Designing a nanobody against a cupin domain protein

A leucine on a strand near the target's N-terminus offered a hydrophobic side chain to the binder, in a site that also held isoleucines, a proline and several charged residues. The target was a cupin domain-containing protein from Eubacteriales, and the binder was a nanobody.

Target sequence: MNTVNMRLIPITPFKDSRGSLKKILKKSNMSKDLNIDEAYVLYSEKGAIRGNHYHKETTEYFCVLKGSIKFAMKGFGKEYIEEISIHEGDNIVIEVPPLTAHAIINEEDEKAIVLVLSTREYDENSTDTYKEVLY

Starting nanobody: DVQLVESGGGLVQAGGSLGLSCAASGTIYKWYIMGWYRQAPGKQREMVATSTSQGDTDYADSAKGRFTISRDNAKNTVYLQMNSLKPEDTAVYYCNYLAFRRDKRNKSYWGQGTQVTVSS

In silico complex, binder last:
Amino acid sequence: MNTVNMRLIPITPFKDSRGSLKKILKKSNMSKDLNIDEAYVLYSEKGAIRGNHYHKETTEYFCVLKGSIKFAMKGFGKEYIEEISIHEGDNIVIEVPPLTAHAIINEEDEKAIVLVLSTREYDENSTDTYKEVLY
Amino acid sequence: DVQLVESGGGLVQAGGSLGLSCAASGTIYKWYIMGWYRQAPGKQREMVATSTSQGDTDYADSAKGRFTISRDNAKNTVYLQMNSLKPEDTAVYYCNYLAFRRDKRNKSYWGQGTQVTVSS
């Protein structure tokens, strides 16, 4: 029944009198032999849909910093679309491996902020992005 | 919803071993994280080890190399094997189940706790 290879990576905030710290991604939590080549912050407005694509070689990591995001995902060549919601404070990183179509949806009134780490720097002359509409 | 039953706590000498067990029943979620947390007197509850529904694990630095979390999916049960125990490991150990849901805030369920006491 599970047709998606997405991984949940729990993170535990470190807290003290100065505030808190979240280690979003540690090398020990990454899939073997991957390196992060790009990081960016996505600001998602109410009703915004991002993604609707998959990658052949790129792995991406998503962490919701503020607000809430619905992740829709589908394995390559599969029919079933899996959906889960991640909210700020859930302390989770989503790893999306290659050949996993995904869409990132903000269905809430509050703007969402998502940290994204990618194993491949975007190159407009050699993209690794293939359209597949899920939403 | 989800009910959790912990077992396996007790008294052990420093350097010894204990195994903890946590069985989940009730609603079974496809995406979840189960784990062990502990709370010593006068301290805040802290994560010890977690295991995702897909078998990925994480450990607190204080547990790495000494503790092993494992999972039996057929029984919806997680285990914590604790080796090389130290007096500092003395605490009430709690099982946690974090359920990821489609359209609602994710929900965290807690067990009642089991006492682990490590004598010097």
């Amino acid at each position: 029944m599970n047709t998606v290879n997405m991984r949940l990576i729990p993170i535990t905030p470190f807290k003290d009198s100065r505030g808190s710290l979240k280690k979003i991604l540690k090398k020990s939590n990454m899939s073997k032999d991957l390196n992060i080549d790009e990081a960016y912050v996505l600001y998602s407005e109410k009703g915004a849909i991002r993604g609707n694509h998959y990658h052949k070689e790129t792995t991406e990591y998503f962490c919701v910093l503020k607000g809430s995001i619905k992740f829709a995902m589908k394995g390559f060549g599969k029919e079933y679309i899996e959906e889960i919601s991640i909210h700020e404070g859930d302390n989770i990183v989503i790893e999306v491996p290659p050949l996993t179509a995904h869409a990132i949806i903000n269905e809430e009134d509050e703007k969402a902020i998502v940290l994204v780490l990618s194993t491949r720097e975007y190159d407009e002359n050699s993209t690794d992005t293939y359209k597949e509409v899920l939403y | 919803d989800v009910q959790l039953v912990e077992s396996g706590g007790g008294l052990v000498q420093a350097g010894g071993s204990l195994g903890l067990s946590c069985a989940a029943s009730g609603t079974i979620y496809k995406w979840y994280i189960m784990g062990w947390y502990r709370q010593a007197p006068g301290k805040q509850r802290e994560m010890v080890a977690t295991s995702t529904s897909q078998g990925d694990t994480d450990y607190a630095d204080s547990a790495k190399g000494r503790f092993t979390i494992s999972r039996d999916n057929a029984k919806n049960t997680v285990y914590l094997q604790m080796n090389s125990l130290k007096p500092e490991d003395t605490a009430v150990y709690y099982c946690n189940y974090l359920a990821f849901r489609r359209d609602k805030r994710n929900k965290s369920y807690w067990g009642q706790g089991t006492q682990v006491t490590v004598s010097s």

All structures and outcomes here came from computation, with no assay behind them. Numbering runs sequentially along each chain, not by an antibody scheme. Every change was made in the binder, and each round was compared with the best design so far.

Round 1 was K30T in CDR1. Lys30 had formed a salt bridge with target Glu82 and touched Met1 and Asn2. The prediction was that adding K30T should leave binding about the same. Thr30 kept only the Asn2 contact, suggesting that the salt bridge was dispensable here. Lys30 stayed.

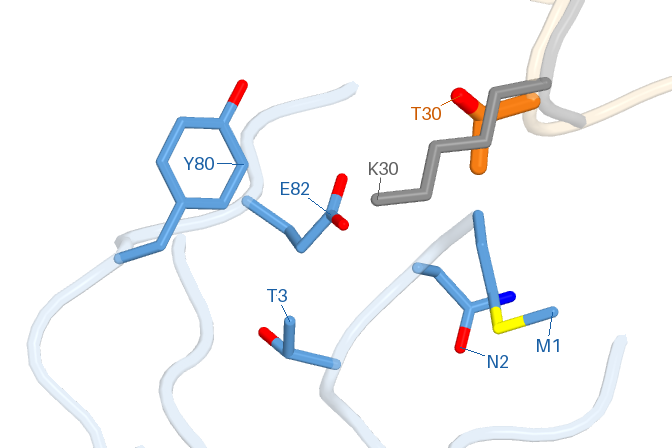
K30T near target Met1, Asn2 and Glu82, with the old side chain gray, the new one orange and target residues blue. Here and below, any dashes link polar atoms that lie close in one sampled model; only those that persist from model to model count as bonds in the text.

Round 2 combined W31Y in CDR1 with R102A in CDR3. Trp31 had rested against target Asn2, Met6, Leu8 and Ile84 and hydrogen-bonded to Glu82. Arg102 had paired with target Glu83 while lying near Lys70. With both changes, the binder was predicted to bind more readily, and they were carried forward. Tyr31 kept the Glu82 bond and added hydrogen bonds to the target backbone at Asn5 and Met6. Ala102 gave up the salt bridge but retained a backbone bond to target Ser85. The new bonds or reduced repulsion from Lys70 may have helped, but neither change was tested alone.

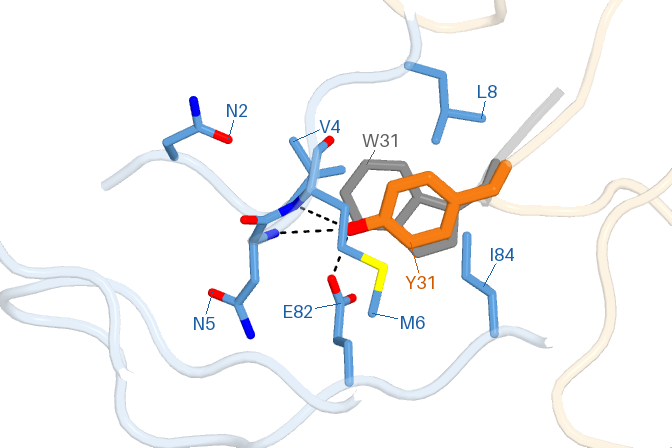
W31Y among target Asn5, Met6, Leu8, Glu82 and Ile84.

Round 3 tried F100E and R101S in CDR3. Phe100 had nestled among target Leu8, Ile84, Ile86, Asp90 and Ile92, while Arg101 bonded to Ser85, backbone to backbone. The complex was expected to form far less readily, and the pair was dropped. No reliable binding arrangement emerged. A carboxylate among hydrophobic residues and beside Asp90 was a plausible cause, though R101S may have contributed.

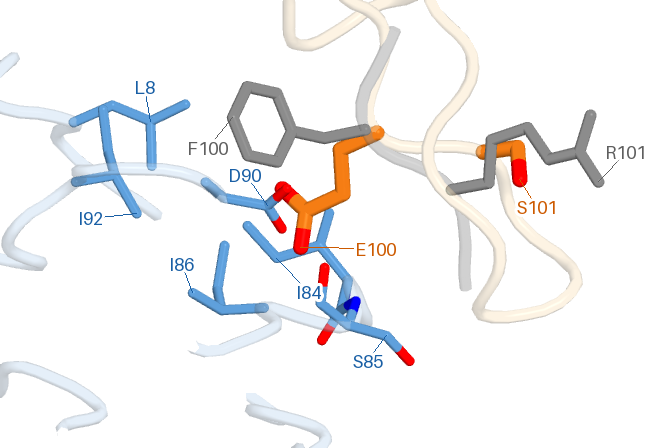
F100E and R101S overlaid on the earlier pose, with target Leu8, Ile84, Ser85, Asp90 and Ile92.

Round 4 made L98H in CDR3, where the leucine had only grazed target Asp90. The modelled grip stayed about as it was. His98 gained a hydrogen bond to Asp90, which perhaps only repaid the cost of displacing water. Leu98 was retained.

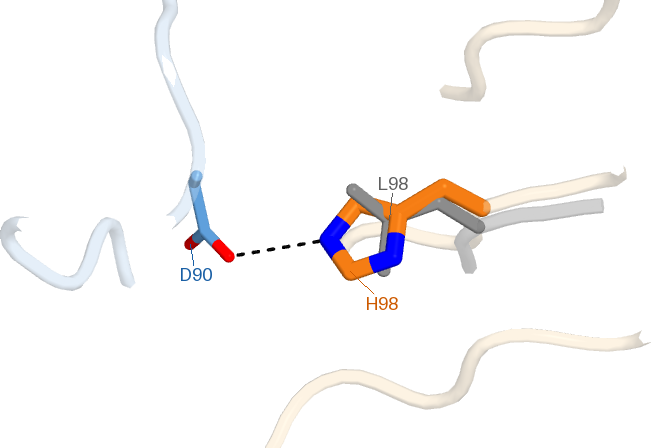
L98H beside target Asp90.

Round 5 was Y31F. Tyr31 had contacted target Val4, Leu8 and Ile84 and hydrogen-bonded to Asn5, Met6 and Glu82. Adding this change made predicted binding weaker, so tyrosine stayed. Phe31 preserved most of the packing but none of the hydrogen bonds, which pointed to a real role for the hydroxyl. A salt bridge from binder Asp58 to target Lys26 also disappeared.

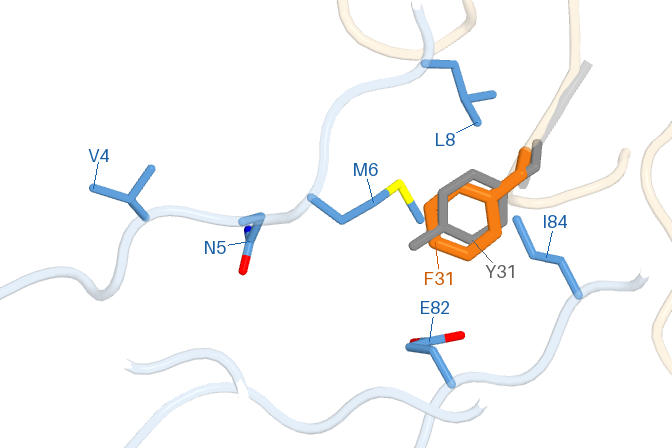
Y31F with target Asn5, Met6, Leu8 and Glu82.

Round 6 tried Y31V at the same tyrosine, whose ring lay against target Met6, Leu8 and Ile84. The binder was now computed to bind far less readily, and valine was rejected. The nanobody could not be placed with confidence, probably because valine supplied neither the ring's reach nor a polar group.

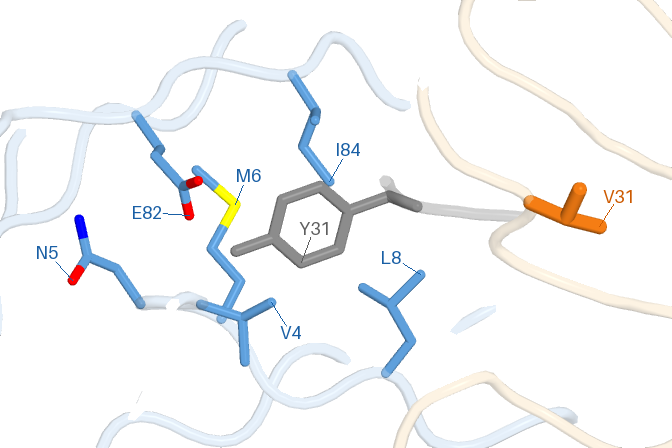
Y31V overlaid on the earlier pose, with target Met6, Leu8, Glu82 and Ile84.

Round 7 paired K30N with Q54L in CDR2. Lys30 had touched target Thr3, Val4 and Glu82, and Gln54 had hydrogen-bonded to the backbone of Met6 and Leu8. The complex was predicted to form much less readily, and neither change was kept. There was no trustworthy structure to inspect. Since position 30 had tolerated threonine, leucine's lack of a polar group at 54 was a reasonable but unproven suspect.

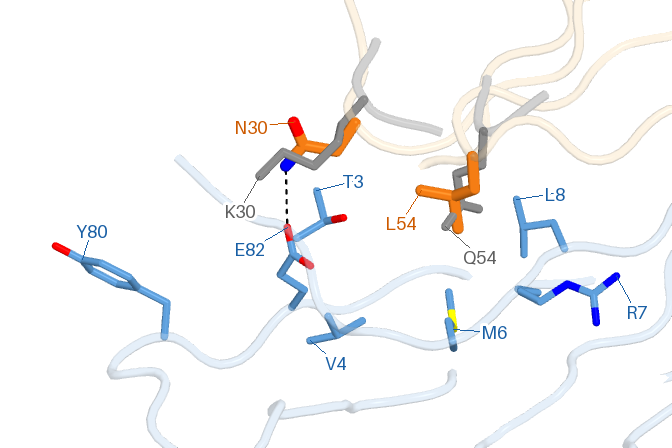
K30N and Q54L with target Thr3, Val4, Met6, Leu8 and Glu82.

Round 8 made T52S in CDR2, where threonine had leaned on target Leu8 and Pro10. The predicted grip tightened, and this became the best design so far. Ser52 still touched Leu8 and now hydrogen-bonded to its backbone, while binder Asp56 reached target Ile9. Losing a methyl group may have let the loop settle against this strand, even though binder Tyr31 lost its contacts with Val4 and Asn5.

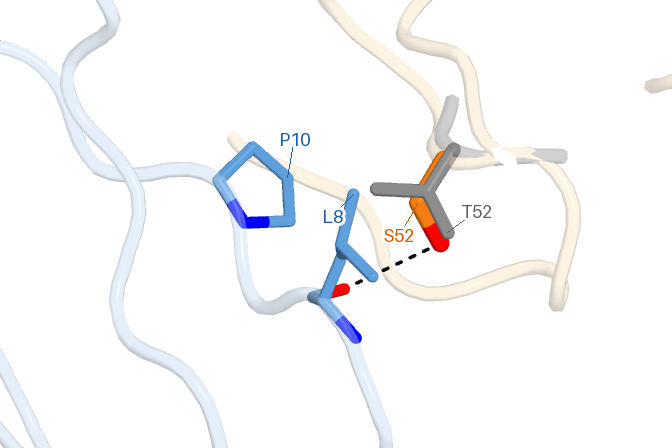
T52S beside target Leu8 and Pro10.

Round 9 combined I33W in CDR1 with Q54D. Ile33 had sat against target Leu8, Pro10 and Ile92, and Gln54 still bonded to the Met6 and Leu8 backbone. Adding the pair was expected to make binding far weaker, so it was discarded. The binding geometry was left uncertain. Tryptophan may have been too bulky, and an aspartate side chain cannot donate hydrogen bonds as glutamine does, but the effects could not be separated.

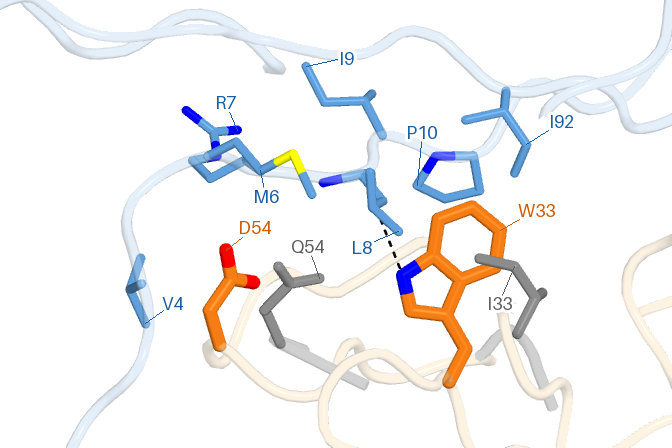
I33W and Q54D with target Met6, Leu8, Pro10 and Ile92.

Round 10 was F100D alone, replacing the ring that touched target Leu8, Ile84, Asp90 and Ile92. The binder was predicted to bind far less readily, and Phe100 stayed. No dependable complex appeared, supporting the inference that this largely hydrophobic patch suited a ring much better than an acid.

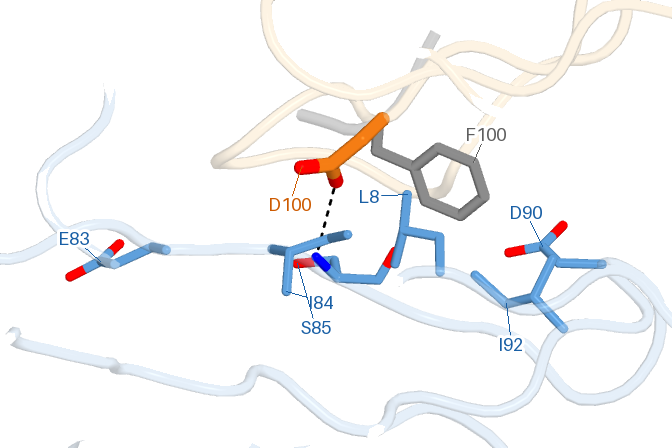
F100D among target Leu8, Ile84, Asp90 and Ile92.

Round 11 tried I33E, at the isoleucine contacting target Leu8, Pro10 and Ile92. The complex was computed to form far less readily, so the change was dropped. Glu33 merely brushed Pro10, Asp90 and Ile92. It likely sacrificed hydrophobic packing while bringing a negative charge near Asp90.

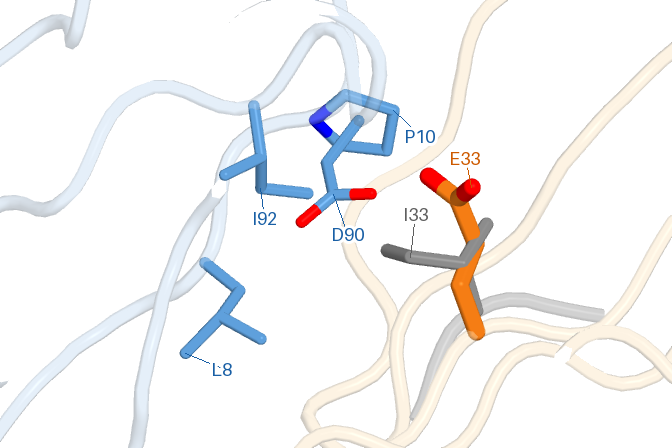
I33E with target Leu8, Pro10, Asp90 and Ile92.

Round 12 made Q54T, replacing the glutamine bonded to the target backbone at Met6 and Leu8. The modelled grip tightened, and the change was carried forward. Thr54 kept the Leu8 bond, lost the one to Met6 and lay against Arg7, while binder Thr50 met target Pro10. A shorter side chain that could still donate a hydrogen bond apparently fitted the strand more closely.

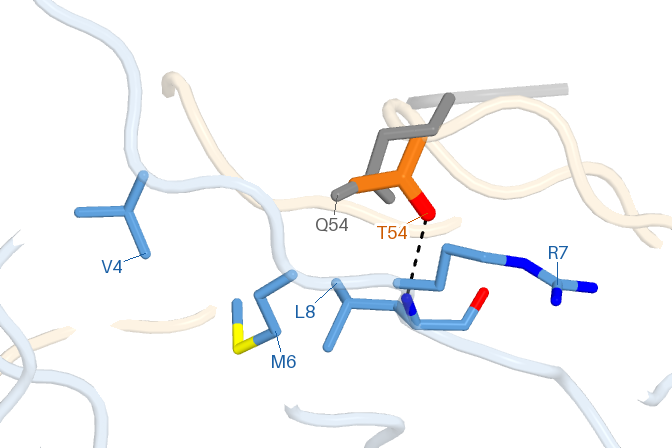
Q54T beside target Met6, Arg7 and Leu8.

Round 13 paired Y31W with T54D. Tyr31 had contacted target Met6, Leu8, Glu82 and Ile84, and Thr54 had engaged Arg7 and Leu8. Adding these changes made predicted binding weaker, and neither was kept. Both new residues preserved those contacts, and Trp31 also reached Asn2, although binder Lys30 stopped packing against Glu82. The contacts did not clearly explain the decline.

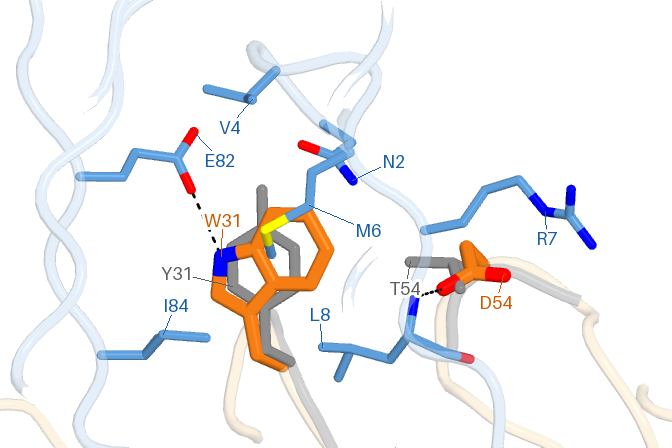
Y31W and T54D with target Met6, Arg7, Leu8, Glu82 and Ile84.

Round 14 combined T57V in CDR2 with K104F in CDR3. Thr57 had scarcely reached target Pro10, and Lys104 had rested on Glu108. The binder was now expected to bind far less readily, and the pair was set aside. The nanobody shifted, leaving Val57 faintly touching target Glu83 and Phe104 grazing Arg7, and binder Ala102 lost its bond to Ser85. Removing a positive charge near Glu108 might have mattered, but neither change was isolated.

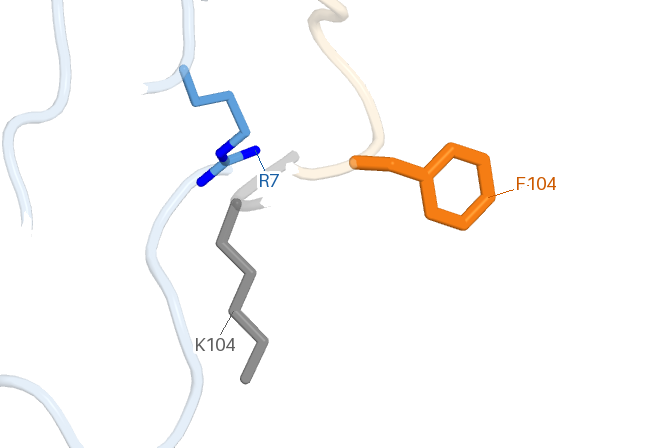
K104F near target Arg7, with the old binder overlaid on the new pose.

Round 15 tried S53G and Y59R in CDR2. Ser53 had only skimmed target Leu8, and Tyr59 had no consistent partner. The complex was predicted to form less readily, so both were dropped. Neither new residue held a target contact, leaving the result unexplained, though glycine could have loosened the loop.

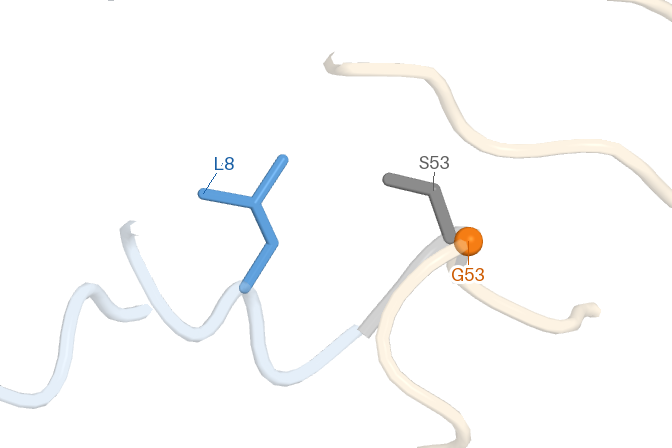
S53G near target Leu8.

Round 16 made S53W at that same serine beside target Leu8. The computed grip loosened greatly, and serine stayed. Trp53 packed against Leu8, but binder Tyr31 lost its contact with that leucine and Thr54 lost its bond to the Leu8 backbone. The large ring seemed to gain its contact at its neighbors' expense.

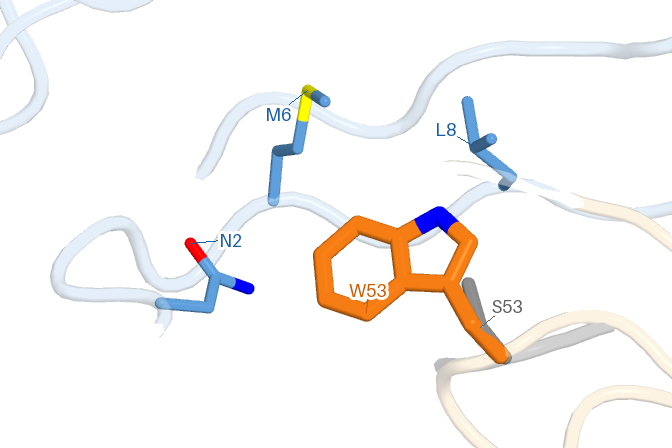
S53W with target Asn2, Met6 and Leu8.

The best design overall came from round 12 and carried W31Y, T52S, Q54T and R102A. It was predicted to bind far better than the starting nanobody, with a confidently modelled interface.

Final sequence: DVQLVESGGGLVQAGGSLGLSCAASGTIYKYYIMGWYRQAPGKQREMVATSSSTGDTDYADSAKGRFTISRDNAKNTVYLQMNSLKPEDTAVYYCNYLAFRADKRNKSYWGQGTQVTVSS

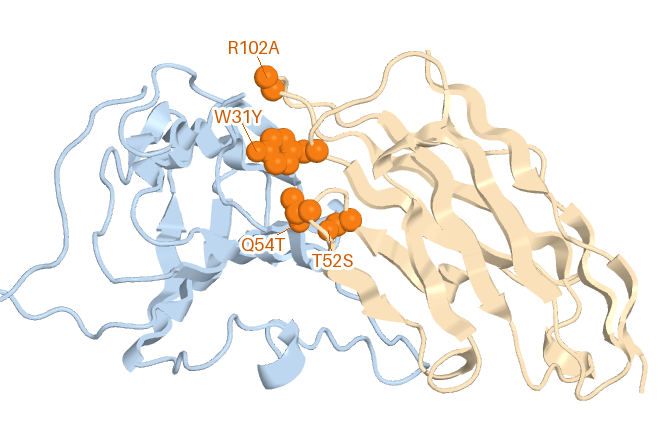
The whole final complex, with the target pale blue, the binder pale orange and side chains that differ from the start as orange spheres.

For this target, the predictions favored hydrophobic cover around its Leu8, Pro10, Ile84 and Ile92, supplied by binder Phe100 and Ile33. At binder position 31 they favored a ring able to hydrogen-bond to target Glu82, with tyrosine in the best design. In CDR2 they preferred small hydroxyl residues, with Ser52 and Thr54 bonding to the target's Leu8 backbone and Ser53 between them. The CDR3 backbone at 101 to 103 held target Ser85, and alanine sufficed at 102. Binder Asp56 and Asp58 paired with target Arg7 and Lys26, though neither was varied.

The predictions argued against acids at binder positions 33 and 100, bulk at 53, and removing the ring or its polar group at 31. They also gave no reward for a new contact as such, particularly when it displaced the existing ones around target Leu8.